# Reshaping a nanobody against a Niabella response regulatory domain

The target was a response regulatory domain-containing protein from Niabella.

Target sequence: MKKDVLIIEDDNDTGYLVAYVLKGAHYEVRRGASASDLEFELSAKLPDVILLDIMLPDGNGIDLCRKIKKSKLTSHIPVIIMSAHQSGNLEAARADGFINKTFRIMEVIASVKRVC

Starting nanobody, numbered sequentially along the chain: DVQLVESGGGSVQAGGSLRLSCAASGKTLRDLSFGWFRQAPGKEREGVAAGRFSGDRIYYADSVKGRFTVSLDNAENTVYLQMNSLKPEDTALYYCAADDEDILGYLNPKAYDYWGQGTQVTVSS

Predicted structure:
């Protein structure tokens, strides 16, 4: 049974690349571009892992990660934060992993394997 | 804890309207996550409209967007579901639900701890 990865990333090129790499590694992939999309996808079907950009048009990925970890529906789902910059708030968000989008995007498979 | 009591169900013809009420006691609905859910015979319970009044928006299932509206009466600690342009497909037992936490997946019934007993809505063609 394939693991389901939910990618929340507003930059289409980055989202496409991450999805392409993960599909090549035989993951099922769903994509959203906003906090609103995250809400709809979690309301439909819970993924096995969430890749979550910090900078979203309608929210902050750090705050969303905190909400995911706080809710009994979603608290078990690993969250990997994606950022173009290093952030000092990652520990407070209780994220399960981190990917630097600028330099290390191709590590996405290893990061997902480590938390799944 | 929270007690939830739905009312306002009934039978209407297609195209008609109904307003459901969910009266709460024990806690203030404004401070909770809330949702309206429905279950037709032989189907799984599904989200209809849900959210949090204190700062978030209300999310609607695609099948009811533009026809159903949620509102809150703080003084009566009651949430309403105004259902317009009803269709036979809207026939179901409708439930009110609430949760203490600010959540994600508002339309997912598994996100909620508190549930009412349900009120039947029947829409005839």
């Amino acid at each position: 049974m394939k693991k389901d990865v939910l990618i929340i990333e507003d930059d289409n090129d980055t989202g496409y690349l991450v999805a392409y790499v993960l599909k090549g590694a035989h993951y099922e992939v769903r994509r959203g571009a906003s906090a609103s999309d995250l809400e709809f996808e979690l309301s439909a079907k819970l993924p096995d892992v969430i890749l979550l950009d910090i900078m979203l048009p309608d929210g902050n990925g750090i705050d969303l990660c905190r909400k995911i970890k706080k809710s009994k529906l979603t608290s078990h789902i690993p969250v990997i934060i994606m950022s173009a910059h290093q952030s000092g708030n990652l520990e407070a968000a209780r994220a399960d992993g981190f990917i630097n989008k600028t330099f290390r995007i191709m590590e996405v498979i290893a990061s997902v394997k480590r938390v799944c | 804890d929270v007690q939830l009591v739905e009312s306002g169900g009934g039978s209407v013809q297609a195209g008609g309207s109904l307003r459901l009420s969910c009266a709460a006691s024990g806690k203030t609905l404004r401070d909770l996550s809330f949702g309206w859910f429905r279950q037709a015979p032989g189907k799984e319970r599904e989200g209809v409209a849900a959210g949090r009044f204190s700062g978030d928006r209300i999310y609607y299932a695609d099948s009811v967007k533009g026809r159903f509206t949620v509102s809150l009466d703080n003084a009566e600690n009651t949430v309403y579901l105004q259902m317009n342009s009803l269709k036979p497909e809207d026939t179901a037992l409708y439930y009110c639900a609430a949760d203490d936490e600010d959540i994600l997946g508002y339309l997912n019934p598994k996100a909620y701890d508190y549930w009412g007993q349900g009120t039947q809505v029947t829409v005839s063609s």

None of these binders was made or assayed, and every structure and binding effect is a prediction.

## CDR2 and CDR3 along the target helices

Trial 1 combined the nanobody mutations Y59D in CDR2 with N108W and D113W in CDR3, and the modelled interaction became far weaker. In the parent, Y59 lay against target E39 and D113 formed a salt bridge with target K72. Binder N108 hydrogen-bonded to the target's L42 backbone while touching S43 and L73. The variant had no reliable pose, but an acid beside E39, crowding at 108 and the lost charge pair were all plausible costs.

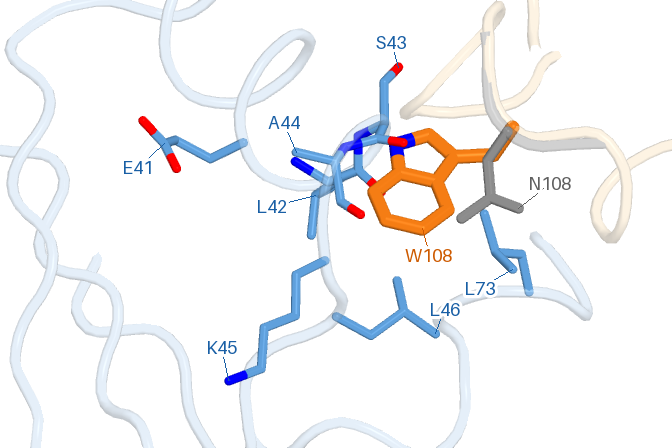
N108W overlaid on the parent's pose near target L42, S43 and L73, with the old side chain gray, the new one orange and target residues blue. These views use one predicted model apiece and draw its polar contacts as dashes; the discussion ignores those that don't recur across predictions.

In trial 2, Y59K, L104V and L107Y left the modelled interaction about the same, so the parent was kept. V104 retained leucine's contacts with target L42, K67 and I68 and added L38, while Y107 preserved the backbone hydrogen bond to target S43. Binder A111 gained a backbone bond to target K72, but K59 found no lasting partner despite the acidic E39 on the target.

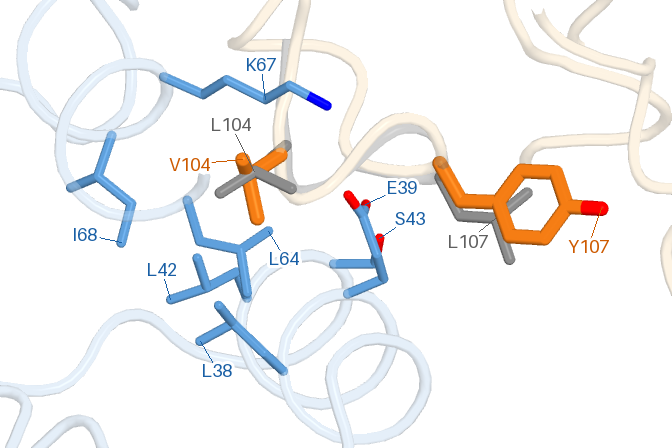
L104V and L107Y with target L38, L42, S43, K67 and I68.

Trial 3 introduced L104F, L107M, N108D and A111P, a set computed to be strongly unfavorable. The parent's L104 rested on target L42, K67 and I68, and its N108 and A111 both touched target L73. Phenylalanine may have been too bulky, or aspartate and proline may have disturbed the loop near L73, but no dependable complex emerged to distinguish these possibilities.

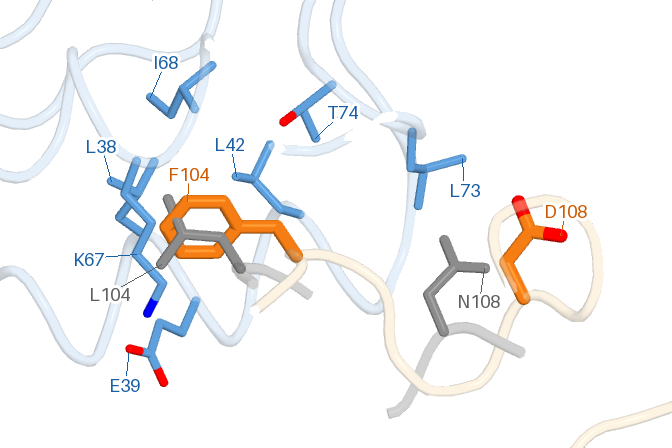
L104F and N108D near target L42, K67, I68 and L73.

Trial 4 tested I103L alone in CDR3 and was computed to be roughly neutral. Isoleucine had only grazed target K67 and S71. Leucine made a backbone hydrogen bond to K67, but binder R57 now sat near that same positively charged lysine. The gain and the repulsion may have offset each other, and the mutation was not carried forward.

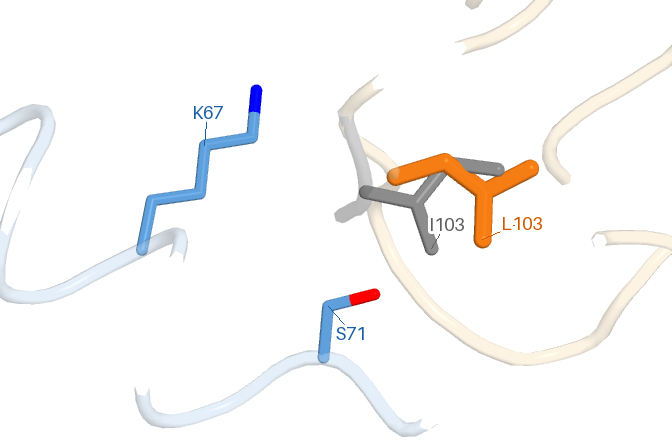
I103L beside target K67 and S71.

## The middle of CDR3 and target E39 and S43

With Y106L in trial 5, the modelled interaction got stronger, and this variant became the parent. Tyrosine had leaned on target E39 and made backbone hydrogen bonds to E39 and S43. Leucine kept the E39 contacts but lost the bond to S43. Elsewhere, binder Y59 settled against target S36 and binder I103 against target S71, suggesting that the smaller side chain let the surrounding loops fit more closely.

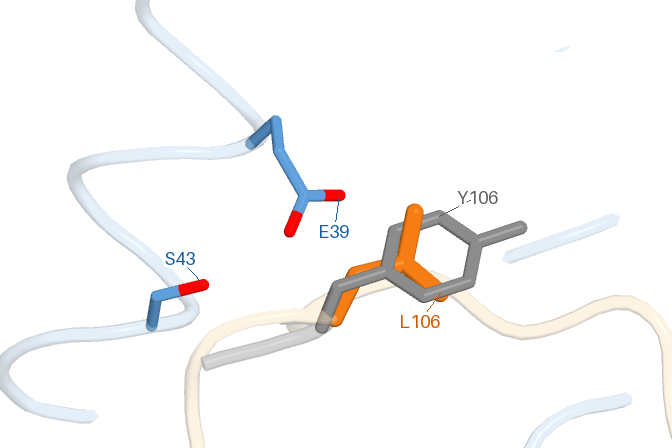
Y106L beside target E39 and S43.

Trial 6 added I103K, G105N and Y112F to the new parent, and the modelled interaction weakened sharply. I103 had touched target S71, G105 had bonded through its backbone to target E39, and Y112 had only brushed target K72. The variant could not be placed with confidence. Glycine permits close approaches and unusual backbone angles, which asparagine may have hindered, while K103 brought positive charge toward a lysine-rich target surface.

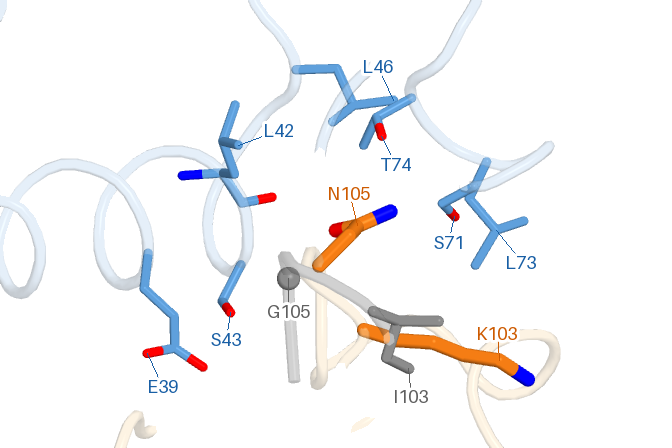
G105N and I103K with target E39, L42, S43 and S71.

Trial 7 paired G105N with A111Y and Y112I, and it too was computed to be highly unfavorable, with no trustworthy pose. The small A111 had fitted against target L73, where tyrosine might have lacked room. The recurrence of G105N cast suspicion on it, although it was never tested alone.

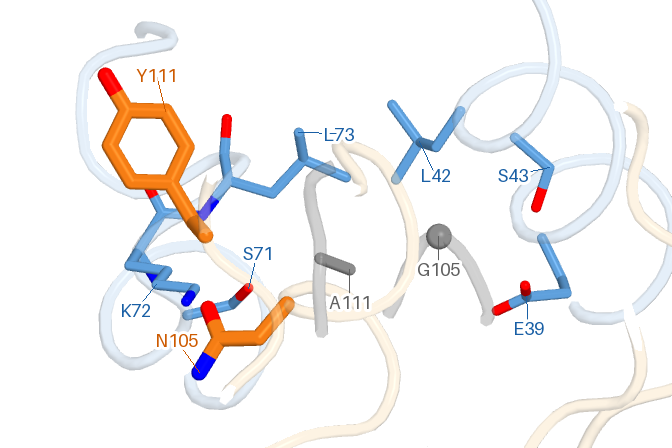
G105N and A111Y overlaid on the parent's pose near target E39, S43, K72 and L73.

G105Q, L107V and N108K, in trial 8, made the modelled interaction much weaker. In the parent, this stretch of CDR3 formed backbone bonds to target E39 and S43, with L107 against target F40 and N108 against target S43 and L73. No convincing arrangement replaced it. A side chain at 105, branching near the backbone at 107 or a long cation at 108 could each have distorted the loop.

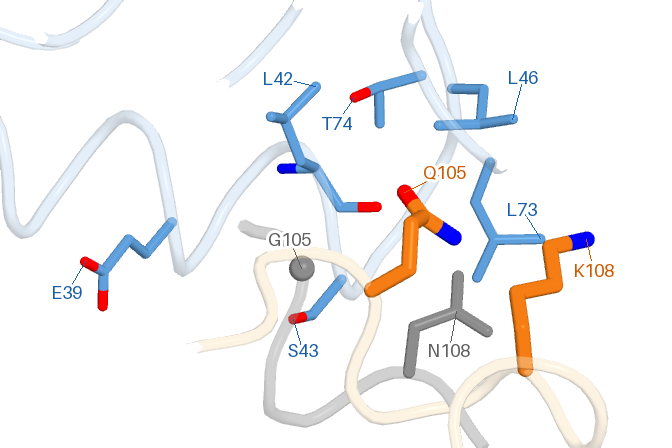
G105Q and N108K with target E39, L42, S43 and L73.

Trial 9 brought together R57W, I103S, L106H and N108F, which were computed to be very unfavorable. The parent's R57 had formed a salt bridge with target D58, while I103, L106 and N108 touched target S71, E39 and L73, respectively. The variant's placement was uncertain. As in trial 1, an aromatic ring replaced the compact amide at 108, but the accompanying mutations obscured its share of the loss.

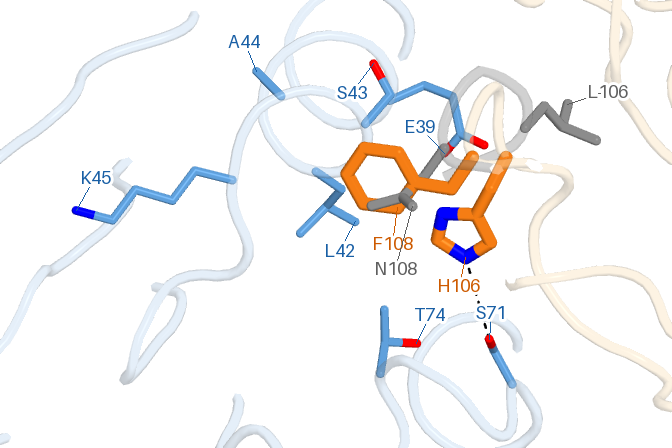
N108F and L106H near target E39, L42, S43 and S71.

## CDR3 from the target's K72 loop to S43

In trial 10, G55S and Y59V in CDR2 and E101D in CDR3 made the modelled interaction far stronger, and all three were carried forward. E101 had scarcely reached target K70. The shorter D101 lay against target S71, hydrogen-bonded to the K72 backbone and formed a salt bridge with its side chain. S55, like the glycine before it, made no lasting contact, and V59 exchanged tyrosine's packing on target S36, E39 and F40 for a light touch on E39.

Elsewhere, binder R57 switched its salt bridge from target D58 to E39, coming near the like-charged K67. Binder L106 regained its backbone bond to target S43, and I103 lost its packing on target S71. The fit of aspartate to the K72 loop was the most apparent explanation, though no variant isolated it.

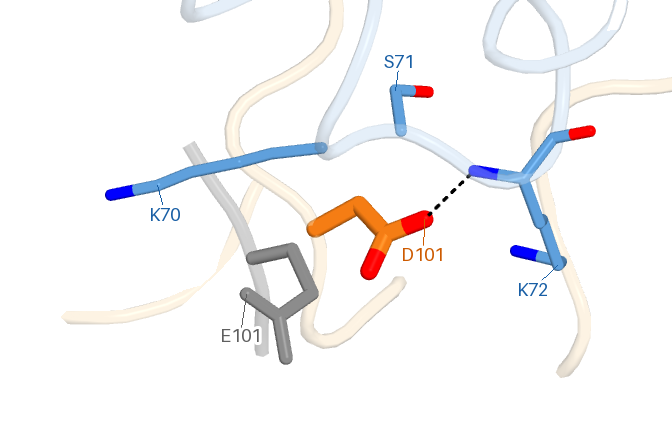
E101D beside target K70, S71 and K72.

Trial 11 made the single mutation L107S, and the modelled interaction became far weaker. In this parent, L107 bonded to target S43 through its backbone, which serine could in principle also do, so the contacts did not explain why the pose became unreliable. Since tyrosine had been tolerated in trial 2, a large side chain here may have supported the shape of CDR3.

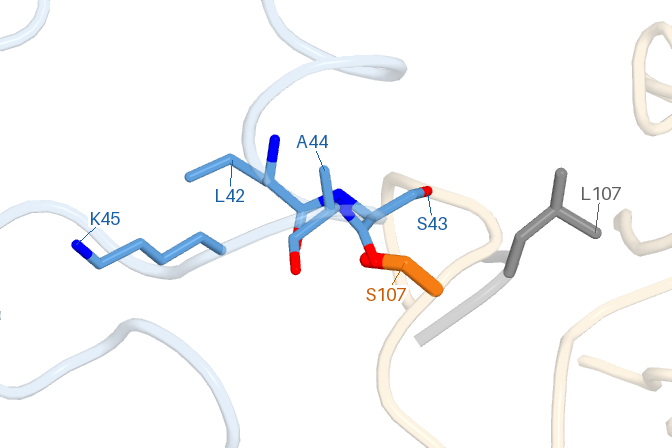
L107S overlaid on the parent's pose near target L42, S43, A44 and K45.

Trial 12, comprising R57H, D101N, L106T and N108S, was computed to be strongly unfavorable and yielded no settled complex. Asparagine at 101 kept aspartate's size but removed the charge that paired with target K72. The other mutations put at risk the contacts of R57 and L106 with target E39 and the bond from N108 to the target's L42 backbone, so the lost charge was only one candidate.

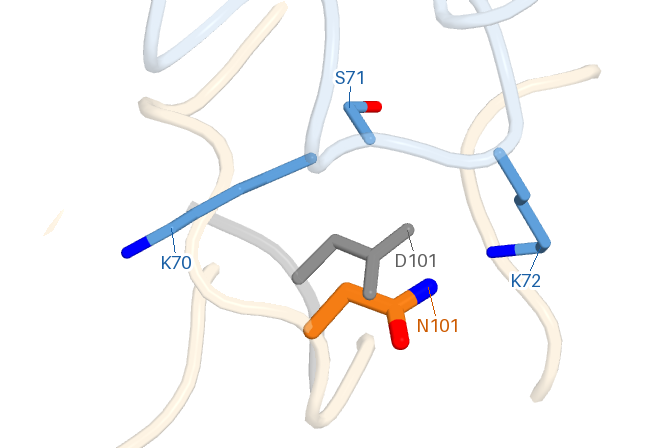
D101N overlaid on the parent's pose beside target K70, S71 and K72.

## The binder loops around target E39 and K67

After R57S, D99Y, L104P and N108S in trial 13, the modelled interaction was much weaker. D99 had formed a salt bridge with target K72, and L104 had nestled among target L42, L64, K67 and I68. Tyrosine could not supply that charge, and proline would have reduced the nonpolar surface while constraining the backbone. The serines also shortened side chains that had reached target E39 and L42. Without a credible pose, these effects could not be separated.

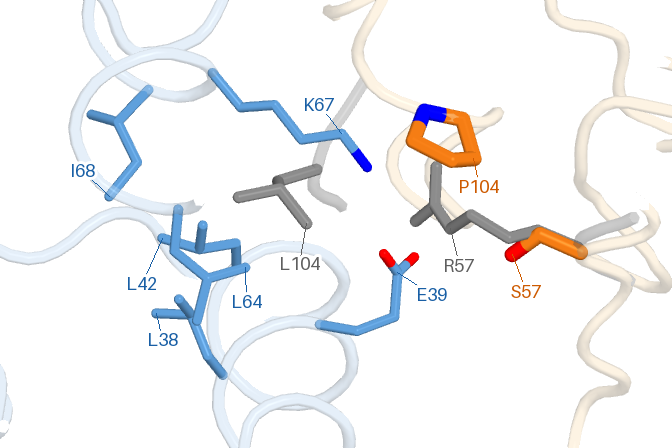
L104P and R57S overlaid on the parent's pose near target E39, L42, L64, K67 and I68.

Trial 14 tried V59H, D101W, D102Y and L107N, a combination computed to be highly unfavorable. Aromatic rings replaced the acids that had paired with target K72 and K67, and the binding geometry became uncertain. Losing those salt bridges probably mattered more than changing V59, which only skimmed target E39. However, L107N also put a small polar residue where serine alone had been costly.

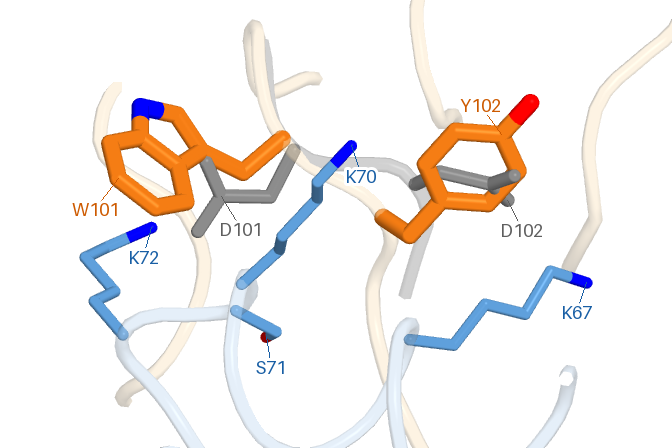
D101W and D102Y overlaid on the parent's pose near target K67, K70, S71 and K72.

Trial 15 combined F34V in CDR1, D56G and R57S in CDR2, and P109R in CDR3; the set was computed to be favorable and became the parent. Positions 34, 56 and 109 had no persistent target contact before or after. S57 gave up arginine's salt bridge with target E39 but also removed a positive charge near target K67, and binder V59 now rested more fully on E39. Relief of repulsion may have helped, as may indirect changes in loop shape.

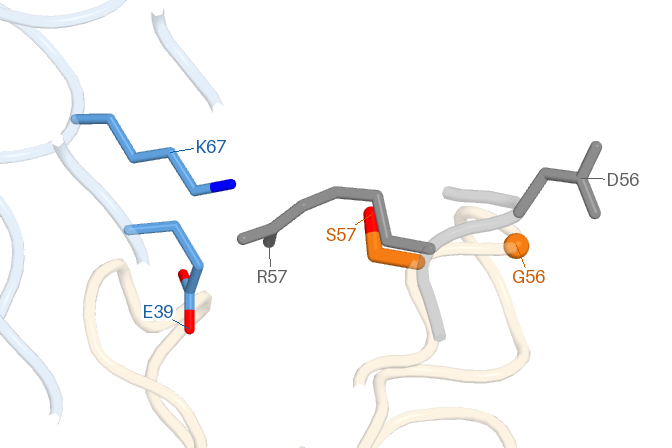
R57S and D56G with target E39 and K67.

In trial 16, D101R, L104F, L106V and K110H made the modelled interaction far weaker. Arginine reversed the charge that had paired with target K72, and phenylalanine enlarged a side chain fitted among target E39, L64, K67 and I68. Either seemed a likelier cause than the change at K110, which only grazed target L73, although V106 may also have disturbed the backbone bonds to target E39 and S43. No reliable pose was available to check this.

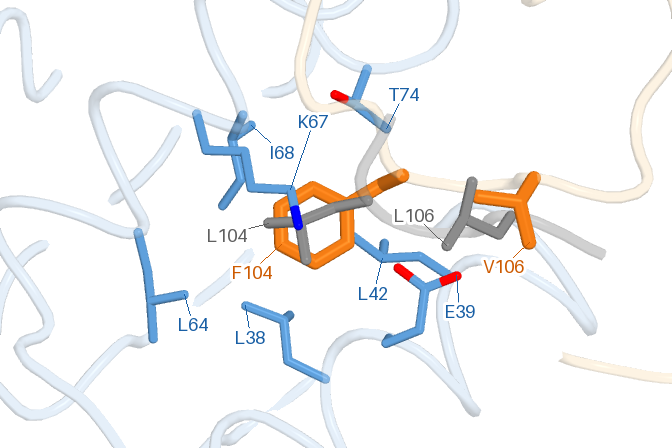
L104F and L106V near target E39, L42, L64, K67 and I68.

## The interface as a whole

The best design came from trial 15 and carried F34V, G55S, D56G, R57S, Y59V, E101D, Y106L and P109R. Its modelled interaction was far stronger than that of the starting nanobody, and its interface was predicted with confidence.

Final sequence: DVQLVESGGGSVQAGGSLRLSCAASGKTLRDLSVGWFRQAPGKEREGVAAGRFSSGSIVYADSVKGRFTVSLDNAENTVYLQMNSLKPEDTALYYCAADDDDILGLLNRKAYDYWGQGTQVTVSS

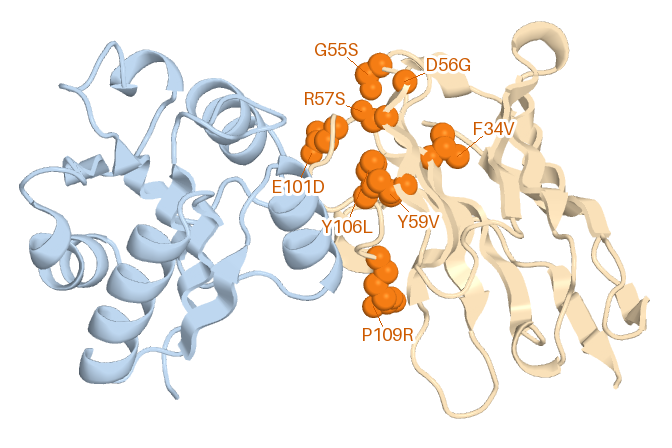
The final complex, with the target pale blue, the binder pale orange and side chains that differ from the start as orange spheres.

The predictions favored an interface carried by CDR3, with acids facing the target's lysines: binder D99, D101 and D113 at K72, and D102 at K67. They also favored a medium aliphatic side chain at binder 104 against target L64, K67 and I68. Binder residues 105 to 107 held target E39 and S43 through their backbone, with glycine retained at 105, leucine preferred to tyrosine at 106, and leucine or tyrosine accepted at 107. The compact N108 and A111 covered target L73, with N108 also bonding to the target's L42 backbone, while V59 of CDR2 rested on target E39.

The clearest single change to avoid was serine at binder 107. On the less direct evidence of combined mutations, the predictions also disfavored removing the CDR3 aspartates, replacing G105 or N108, and putting phenylalanine or proline at 104.